# Substitutions in a minibinder directed at Gillisia ribonuclease Z

The binder covered a mostly helical surface near the C-terminus of the target, a sequence from Gillisia ribonuclease Z that may represent one domain of the protein. Exposed hydrophobic side chains ran along this surface between largely acidic residues, with a short strand to one side.

Target sequence: MKITRKEEFIVLKDNKNNLVDFAERITENYSDYRNDNVIVDLLNYENFDIKDALLFLEISNIHRAEKKSFVIVNSNISIDVIPDELIVVPSLLEAGDIIKMEDLERELGF

Starting binder, 70 residues: MKEEEIEKAIKLIEEFLEIIKEKNFGSTVIKRKFLKLLELAMELAKEAEDYEKLQRVIKEAIKILEKYPN

Predicted complex (target, then binder):
């Protein structure tokens, strides 16, 4: 798992091409990033579908309950099939914008 | 109170407009977050019909949505 630190978030990227193992490692290592806004970069997965997205649903809910952002980046899934509580966007730039918007929402009590 | 909630909604709309105006709006998720906020603002406007600043930011938000390319 590759970790990149930015000012407002961290980016987690799988380097072993094993999505289930990657999702498990993210959960196992939660203490390392519990205080960070998180982007999960899955742009390398061309056959990403709803079953794949749901692997992250529980950890996303836990992290959002801690008042932090959890955003998946993938360009190959229709947003129509994704539960509202899970955020998937097609690029890292858009993930950064979502985090900025959510930080503002939290700051203002929304 | 209600006035405090309205002022927070106005500030949030203004901040979102700054993010959107600087970038050619490229994500359905971003547009959806903005539409949900606008819906909230419009509900508040029904109960605060003479709140001029709220009406002004709603008008600006609608203008941006009409010109948003995606």
């Amino acid at each position: 798992m590759k970790i990149t630190r930015k000012e407002e978030f961290i980016v987690l990227k799988d380097n072993k091409n094993n999505l289930v193992d990657f999702a498990e490692r993210i959960t196992e290592n939660y203490s390392d990033y519990r205080n960070d806004n998180v982007i999960v970069d899955l742009l390398n997965y061309e056959n990403f579908d709803i079953k794949d997205a749901l692997l992250f649903l529980e950890i996303s809910n836990i992290h959002r309950a801690e008042k932090k952002s959890f955003v998946i980046v993938n360009s190959n899934i229709s947003i129509d099939v994704i539960p509202d509580e899970l955020i998937v966007v097609p690029s890292l730039l858009e993930a950064g914008d979502i985090i900025k918007m959510e930080d503002l929402e939290r700051e203002l009590g929304f | 109170m209600k006035e405090e909630e309205i002022e927070k909604a106005i500030k949030l709309i203004e901040e979102f407009l700054e993010i959107i105006k600087e970038k050619n709006f490229g994500s359905t998720v971003i547009k959806r977050k903005f539409l949900k906020l606008l819906e909230l603002a419009m509900e508040l406007a029904k109960e605060a019909e003479d709140y001029e600043k709220l009406q002004r930011v709603i008008k600006e938000a609608i203008k941006i949505l009409e010109k948003y390319p995606n």

Binder helix 1 initially lay along the target from Asp97 to Phe110, while helix 2 reached target Ile79, Val89, Ile98 and Met101. All structures and effects on binding were computed rather than measured. Each round was built on, and compared with, the best design so far, termed the reference.

## Round 1: Glu15 to Val and Arg32 to Glu

Changing Glu15 to Val and Arg32 to Glu was expected to reduce affinity, and the starting design remained the reference. Binder Glu15, in helix 1, had rested against target Leu104, and Arg32, in helix 2, had formed a salt bridge with target Asp84. The variant could not be placed reliably on the target. Repulsion between the new glutamate and Asp84 was a plausible cause, although the substitutions were not separated.

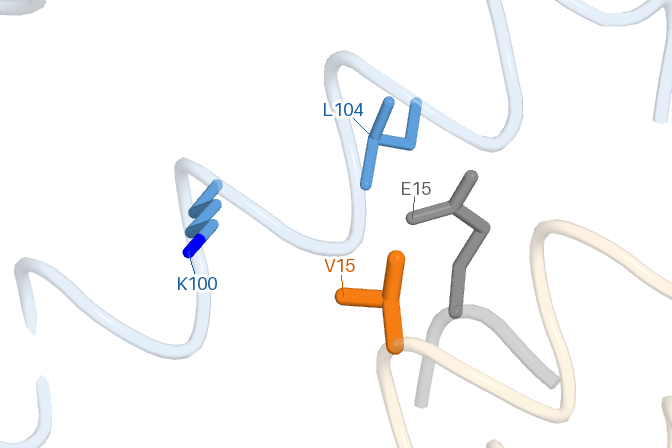
Glu15 to Val, with the old side chain in gray, the new one in orange, and target Lys100 and Leu104 in blue. These views use one predicted model apiece and draw its polar contacts as dashes; the text counts only contacts that most of the models share.

## Round 2: Phe16 to Leu, Ile30 to Trp and Lys36 to Glu

Together, Phe16 to Leu, Ile30 to Trp and Lys36 to Glu enhanced predicted affinity, and all three were kept. In helix 1, Leu16 retained target Met101 but lost Glu105. In helix 2, Trp30 lay against Met101, whereas isoleucine had also touched target Glu94 and Ile98. Position 36 made no stable contact before or after.

The binder loop gained contacts, with Phe25 against target Glu94 and Asp97 and the Gly26 backbone hydrogen-bonded to Glu94. This may have outweighed the loss of the salt bridge from binder Lys33 to target Glu105, but no single substitution could be credited.

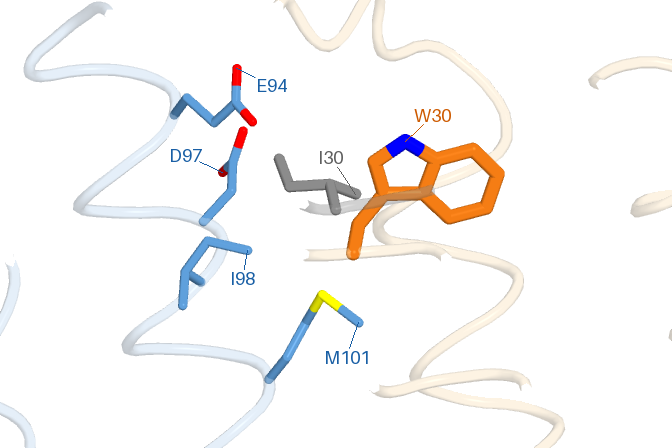
Ile30 to Trp, with target Glu94, Asp97, Ile98 and Met101.

## Round 3: Glu5 to Val

Glu5 to Val, early in helix 1, was expected to enhance affinity and entered the reference. The glutamate had only grazed target Phe110, whereas valine settled against Glu107 and Leu108 as the binder shifted. Binder Lys8 gained a salt bridge to target Glu107, Ala9 met target Leu104, and Leu12 exchanged target Leu108 and Phe110 for Lys100. A small nonpolar side chain probably suited this acidic and hydrophobic patch better than a carboxylate.

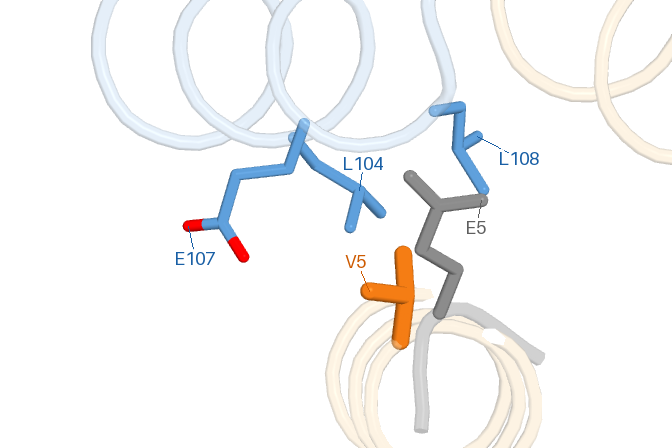
Glu5 to Val, with the old binder laid onto the new pose beside target Leu104, Glu107 and Leu108.

## Round 4: Gly26 to Lys

Predicted affinity was essentially unchanged by Gly26 to Lys, which was not retained. This loop glycine had lightly touched target Glu94; lysine lay against it and formed a salt bridge with Asp97. The cost of ordering a long, solvated side chain may have offset the new pairing.

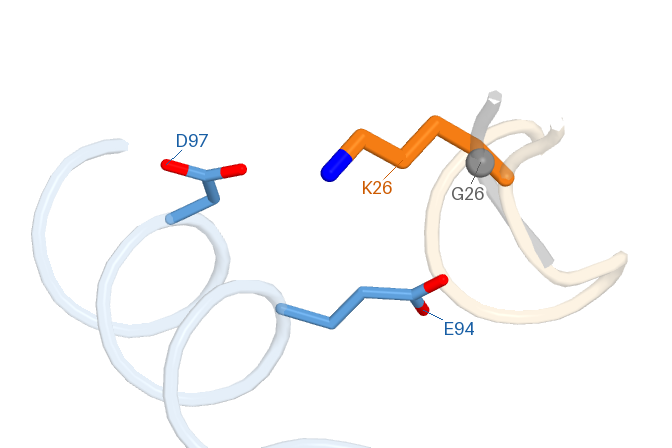
Gly26 to Lys, with target Glu94 and Asp97.

## Round 5: Glu36 to His

Glu36 to His, in helix 2, reduced predicted affinity and was discarded. Histidine replaced a close approach of like charges with a hydrogen bond to target Glu105. However, binder Val5 lost target Glu107 and Leu108, and binder Lys8 traded its Glu107 salt bridge for contacts with Leu108. These helix 1 losses apparently outweighed the local gain.

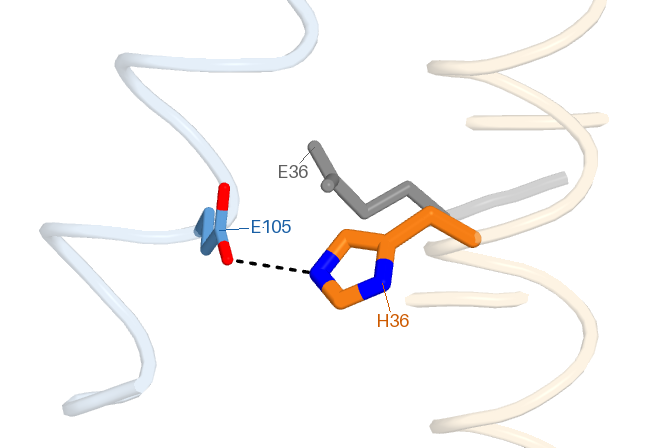
Glu36 to His, with target Glu105.

## Round 6: Val29 to Lys and Trp30 to Lys

A large reduction in affinity was predicted for Val29 to Lys with Trp30 to Lys, so the reference stood. At the start of helix 2, Val29 had contacted target Ile79 and Val89. Trp30 in the current reference had covered target Glu94, Asp97 and Met101, with a hydrogen bond to Asp97. No reliable binding arrangement emerged for the variant, suggesting that positive charge could not replace this packing despite the nearby acids.

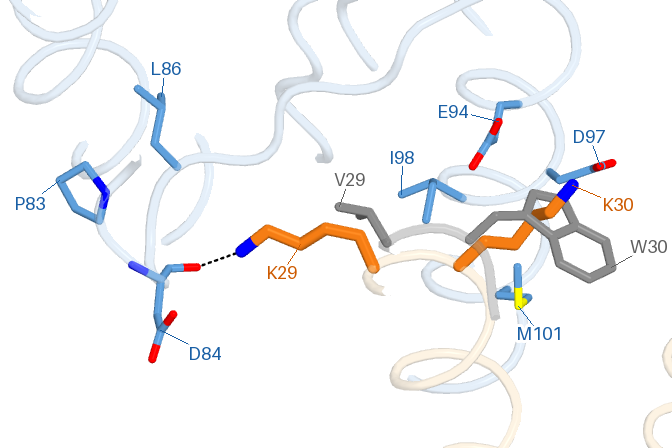
Val29 to Lys and Trp30 to Lys, with target residues including Asp84, Glu94, Asp97 and Met101.

## Round 7: Thr28 to Lys

Changing Thr28 to Lys in helix 2 was expected to enhance affinity, and the variant became the reference. Lysine preserved the contact with target Ile79 and added a salt bridge to Asp80, while binder Arg32 regained its pairing with target Asp84. Lysine probably fitted because its aliphatic stem could cover the isoleucine while its amine reached the acid.

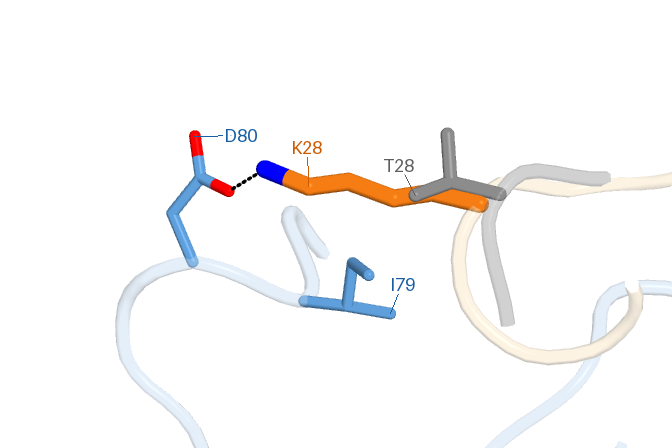
Thr28 to Lys, with target Ile79 and Asp80.

## Round 8: Leu16 to Pro and Leu44 to Val

Leu16 to Pro with Leu44 to Val enhanced modelled affinity, and both were carried forward. In helix 2, Val44 kept target Leu108 and added Phe110. In helix 1, Pro16 gave up the leucine's contacts with target Asp97 and Met101, and binder Glu15 lost a salt bridge to target Lys100. A better fit at the target's hydrophobic terminus may have compensated. Proline usually strains a helix, and its own contribution was not isolated.

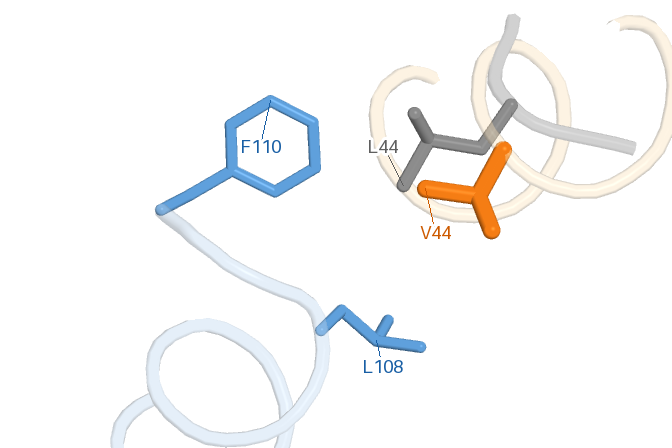
Leu44 to Val, with target Leu108 and Phe110.

## Round 9: Val29 to Thr

Val29 to Thr left expected affinity about the same and was not adopted. The similarly sized threonine kept target Val89, lost Ile79, and met Val88, hydrogen-bonding to its backbone. The polar gain seemed to balance the hydrophobic loss.

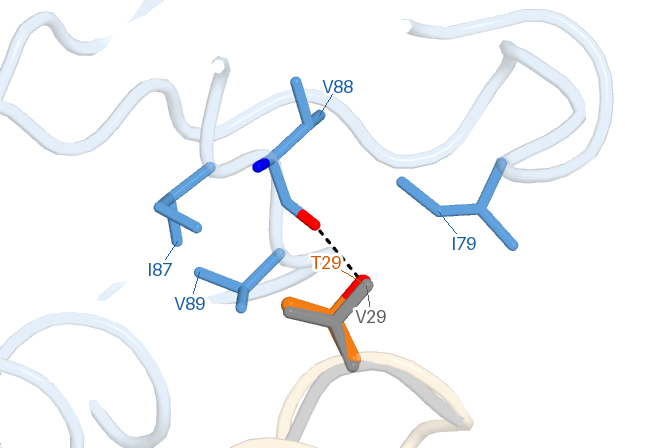
Val29 to Thr, with target Ile79, Ile87, Val88 and Val89.

## Round 10: Gly26 to Lys and Ile62 to Lys

Combining Gly26 to Lys with Ile62 to Lys was expected to reduce affinity greatly, and neither was kept. Lys26 only brushed target Leu93 and Glu94, and position 62, in helix 3, had no stable target contact in either form. Binder Val5, Ala9 and Leu12 lost target Glu107, Leu104 and Lys100, respectively, pointing to an indirect loosening of helix 1.

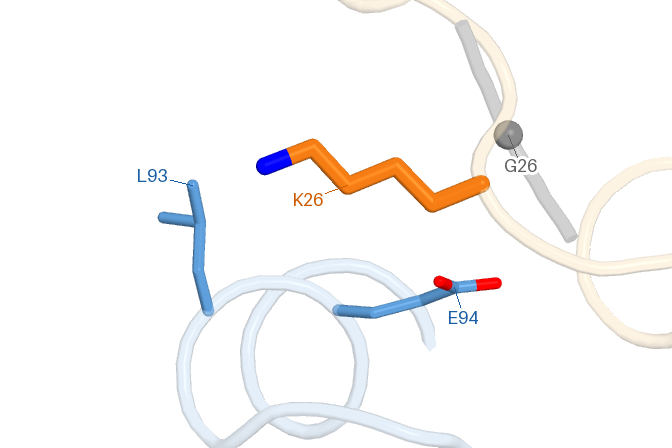
Gly26 to Lys, with target Leu93 and Glu94.

## Round 11: Lys2 to Met

No appreciable change in affinity was predicted for Lys2 to Met, and the reference was retained. Near the binder's N-terminus, lysine had made no lasting contact, and methionine merely skimmed target Leu108, probably burying too little surface to matter.

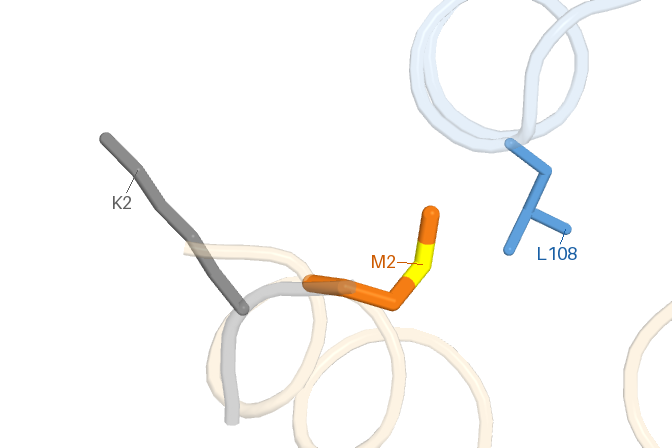
Lys2 to Met, with target Leu108.

## Round 12: Met1 to Tyr, Ser27 to His and Glu36 to Arg

Met1 to Tyr, Ser27 to His and Glu36 to Arg together sharply reduced predicted affinity and were dropped. Tyr1 lost the methionine's contact with target Leu108. In the loop, His27 still touched target Pro90 and hydrogen-bonded to Glu94, but lacked the serine's additional backbone bond. Arg36 scarcely reached target Glu105.

Although binder Trp30 gained contacts and Arg56 paired with target Glu107, the Val5 packing and Lys8 salt bridge disappeared. The same losses in round 5 suggested a role for position 36 without establishing one.

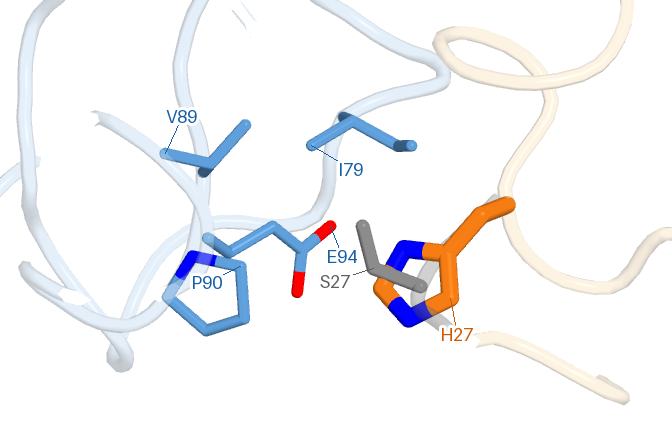
Ser27 to His, with target Ile79, Val89, Pro90 and Glu94.

## Round 13: Ile20 to Val

Ile20 to Val, in helix 1, was expected to reduce affinity substantially and was set aside. Neither side chain engaged the target, and the only loss was between binder Val5 and target Glu107. The contacts did not explain so large an effect, though removing a methyl group may have disturbed the binder's internal packing.

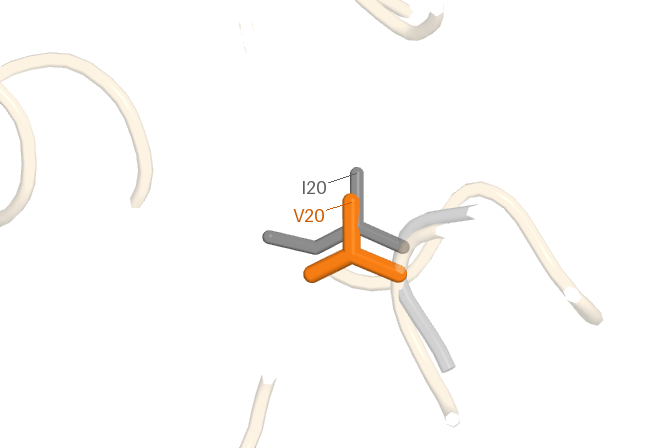
Ile20 to Val, with no target residue close enough to be drawn.

## Round 14: Phe25 to Asn and Val29 to Thr

Computed affinity was greatly reduced by Phe25 to Asn with Val29 to Thr, leaving the reference unchanged. Asn25 lost the loop's light contacts with target Leu93, Glu94 and Asp97. Thr29 again exchanged target Ile79 for the Val88 backbone, and binder Val44 lost target Phe110. Because Thr29 alone had been neutral, removing the aromatic ring, by itself or in this combination, was the likely cause.

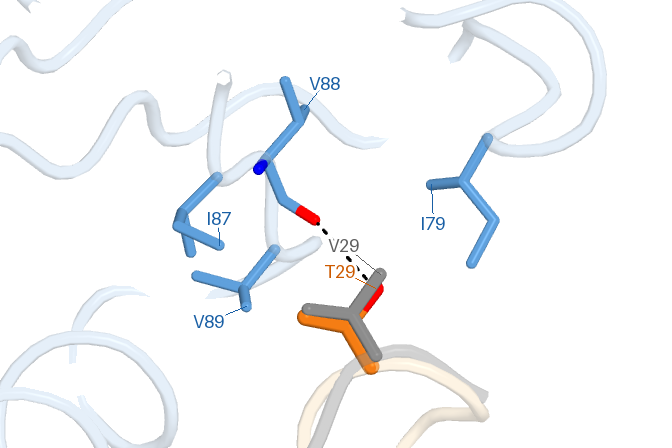
Val29 to Thr, beside target Ile79, Ile87, Val88 and Val89.

## Round 15: Ile62 to Lys

On its own, Ile62 to Lys had little effect on predicted affinity and was not kept. Neither residue at this helix 3 position made a persistent target contact. The decline in round 10 therefore appeared to require Lys26.

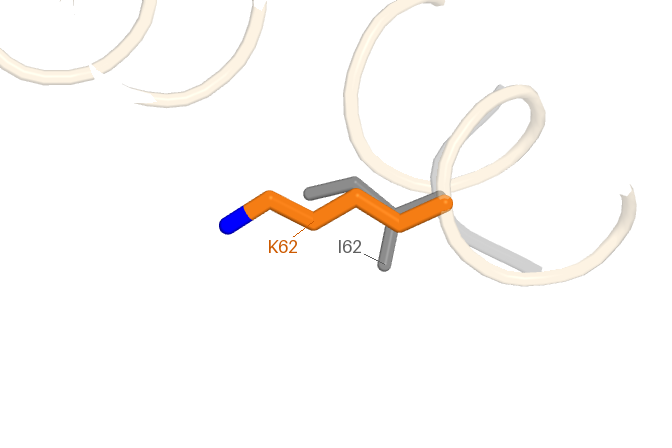
Ile62 to Lys, with no target residue near enough to be drawn.

## Round 16: Gly26 to Lys and Val29 to Thr

Pairing Gly26 to Lys with Val29 to Thr was expected to reduce affinity strongly, and the reference stood. Lys26 formed a salt bridge with target Asp97, Thr29 traded target Ile79 for the Val88 hydrogen bond, and binder Lys33 gained target Met101. These contacts did not account for the decline. Lys26 had been neutral only on an earlier reference, so its cost may have depended on the accompanying substitutions.

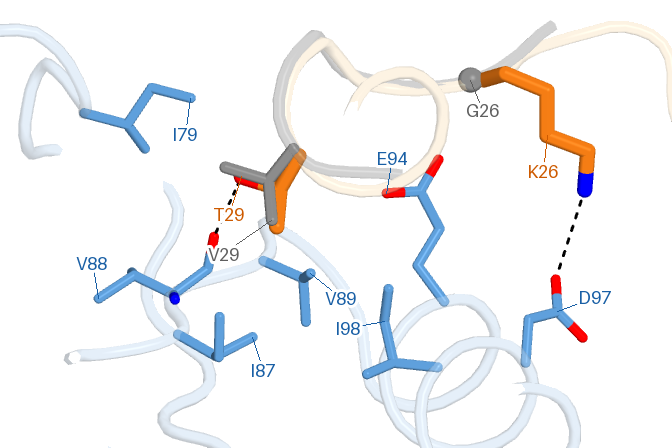
Gly26 to Lys and Val29 to Thr, with target residues including Ile79, Val88, Glu94 and Asp97.

## Round 17: Glu66 to Lys

Expected affinity held steady with Glu66 to Lys, which was not adopted. This helix 3 position had no stable target contact with either charge, consistent with the neutral result.

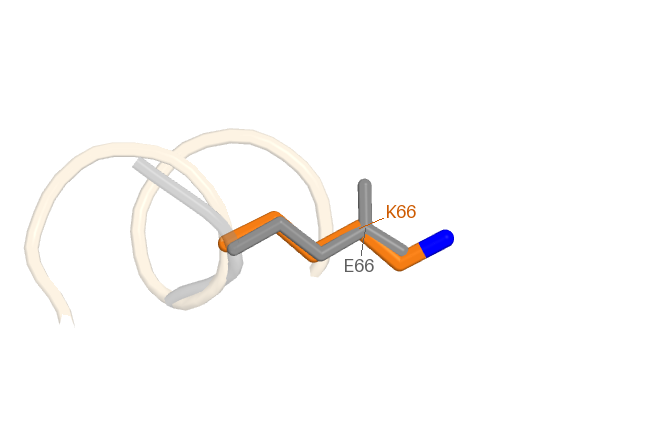
Glu66 to Lys, with no target residue close enough to be drawn.

## Round 18: Phe34 to Asp, Leu40 to Met and Ala41 to Asn

Phe34 to Asp, Leu40 to Met and Ala41 to Asn, all in helix 2, severely reduced predicted affinity and were discarded. Phe34 had covered target Met101, Leu40 had contacted target Glu105 and Phe110, and Ala41 had just reached target Leu108. The variant's placement was uncertain. Polar groups on this hydrophobic face, especially an aspartate near an acidic target, plausibly disrupted it, but individual effects were unresolved.

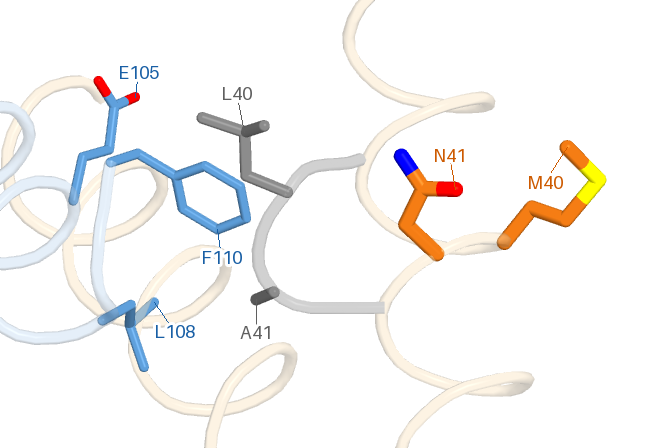
Leu40 to Met and Ala41 to Asn, with the variant laid onto the earlier pose beside target Glu105, Leu108 and Phe110.

## The final design and what the target favored

The best design was the round 8 variant, carrying Glu5 to Val, Phe16 to Pro (by way of Leu), Thr28 to Lys, Ile30 to Trp, Lys36 to Glu and Leu44 to Val. Its interface was modelled confidently, and its predicted affinity was greatly enhanced over the start.

Final binder sequence: MKEEVIEKAIKLIEEPLEIIKEKNFGSKVWKRKFLELLELAMEVAKEAEDYEKLQRVIKEAIKILEKYPN

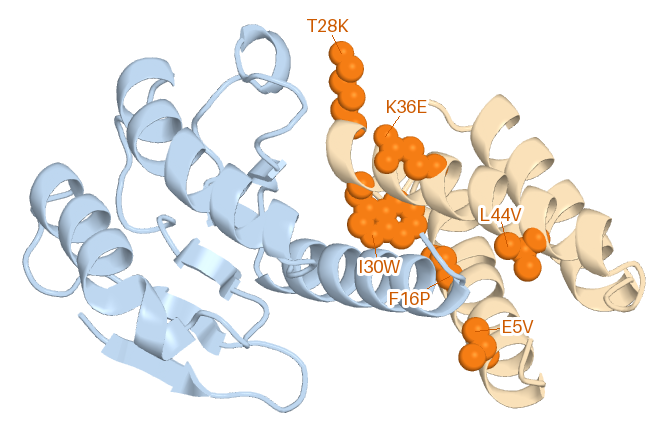
The final complex, with the target in pale blue, the binder in pale orange, and side chains that differ from the start as orange spheres.

The predictions favored a continuous hydrophobic face on the binder. This placed compact Val29 against target Ile79 and Val89, aromatic Trp30 and Phe34 over target Met101, and Leu12 and Leu37 along target Met101 and Leu104. Aliphatic Val5, Leu40 and Val44 covered the target's terminal Leu108 and Phe110 patch. Around that face, binder Lys8, Lys28 and Lys33 paired with target Glu107, Asp80 and Glu102, respectively, and the small Ser27 hydrogen-bonded to target Glu94.

The predictions disfavored variants that put charges into the hydrophobic face or shortened binder Ile20, and they supported keeping Phe25, Gly26, Arg32 and Glu36, although much of that evidence came from combined substitutions. Single lysine substitutions in helix 3 offered no predicted gain. New polar contacts at binder positions 26, 29 and 36 did not enhance predicted affinity either, whereas the favored one at position 28 added a salt bridge while preserving the existing packing.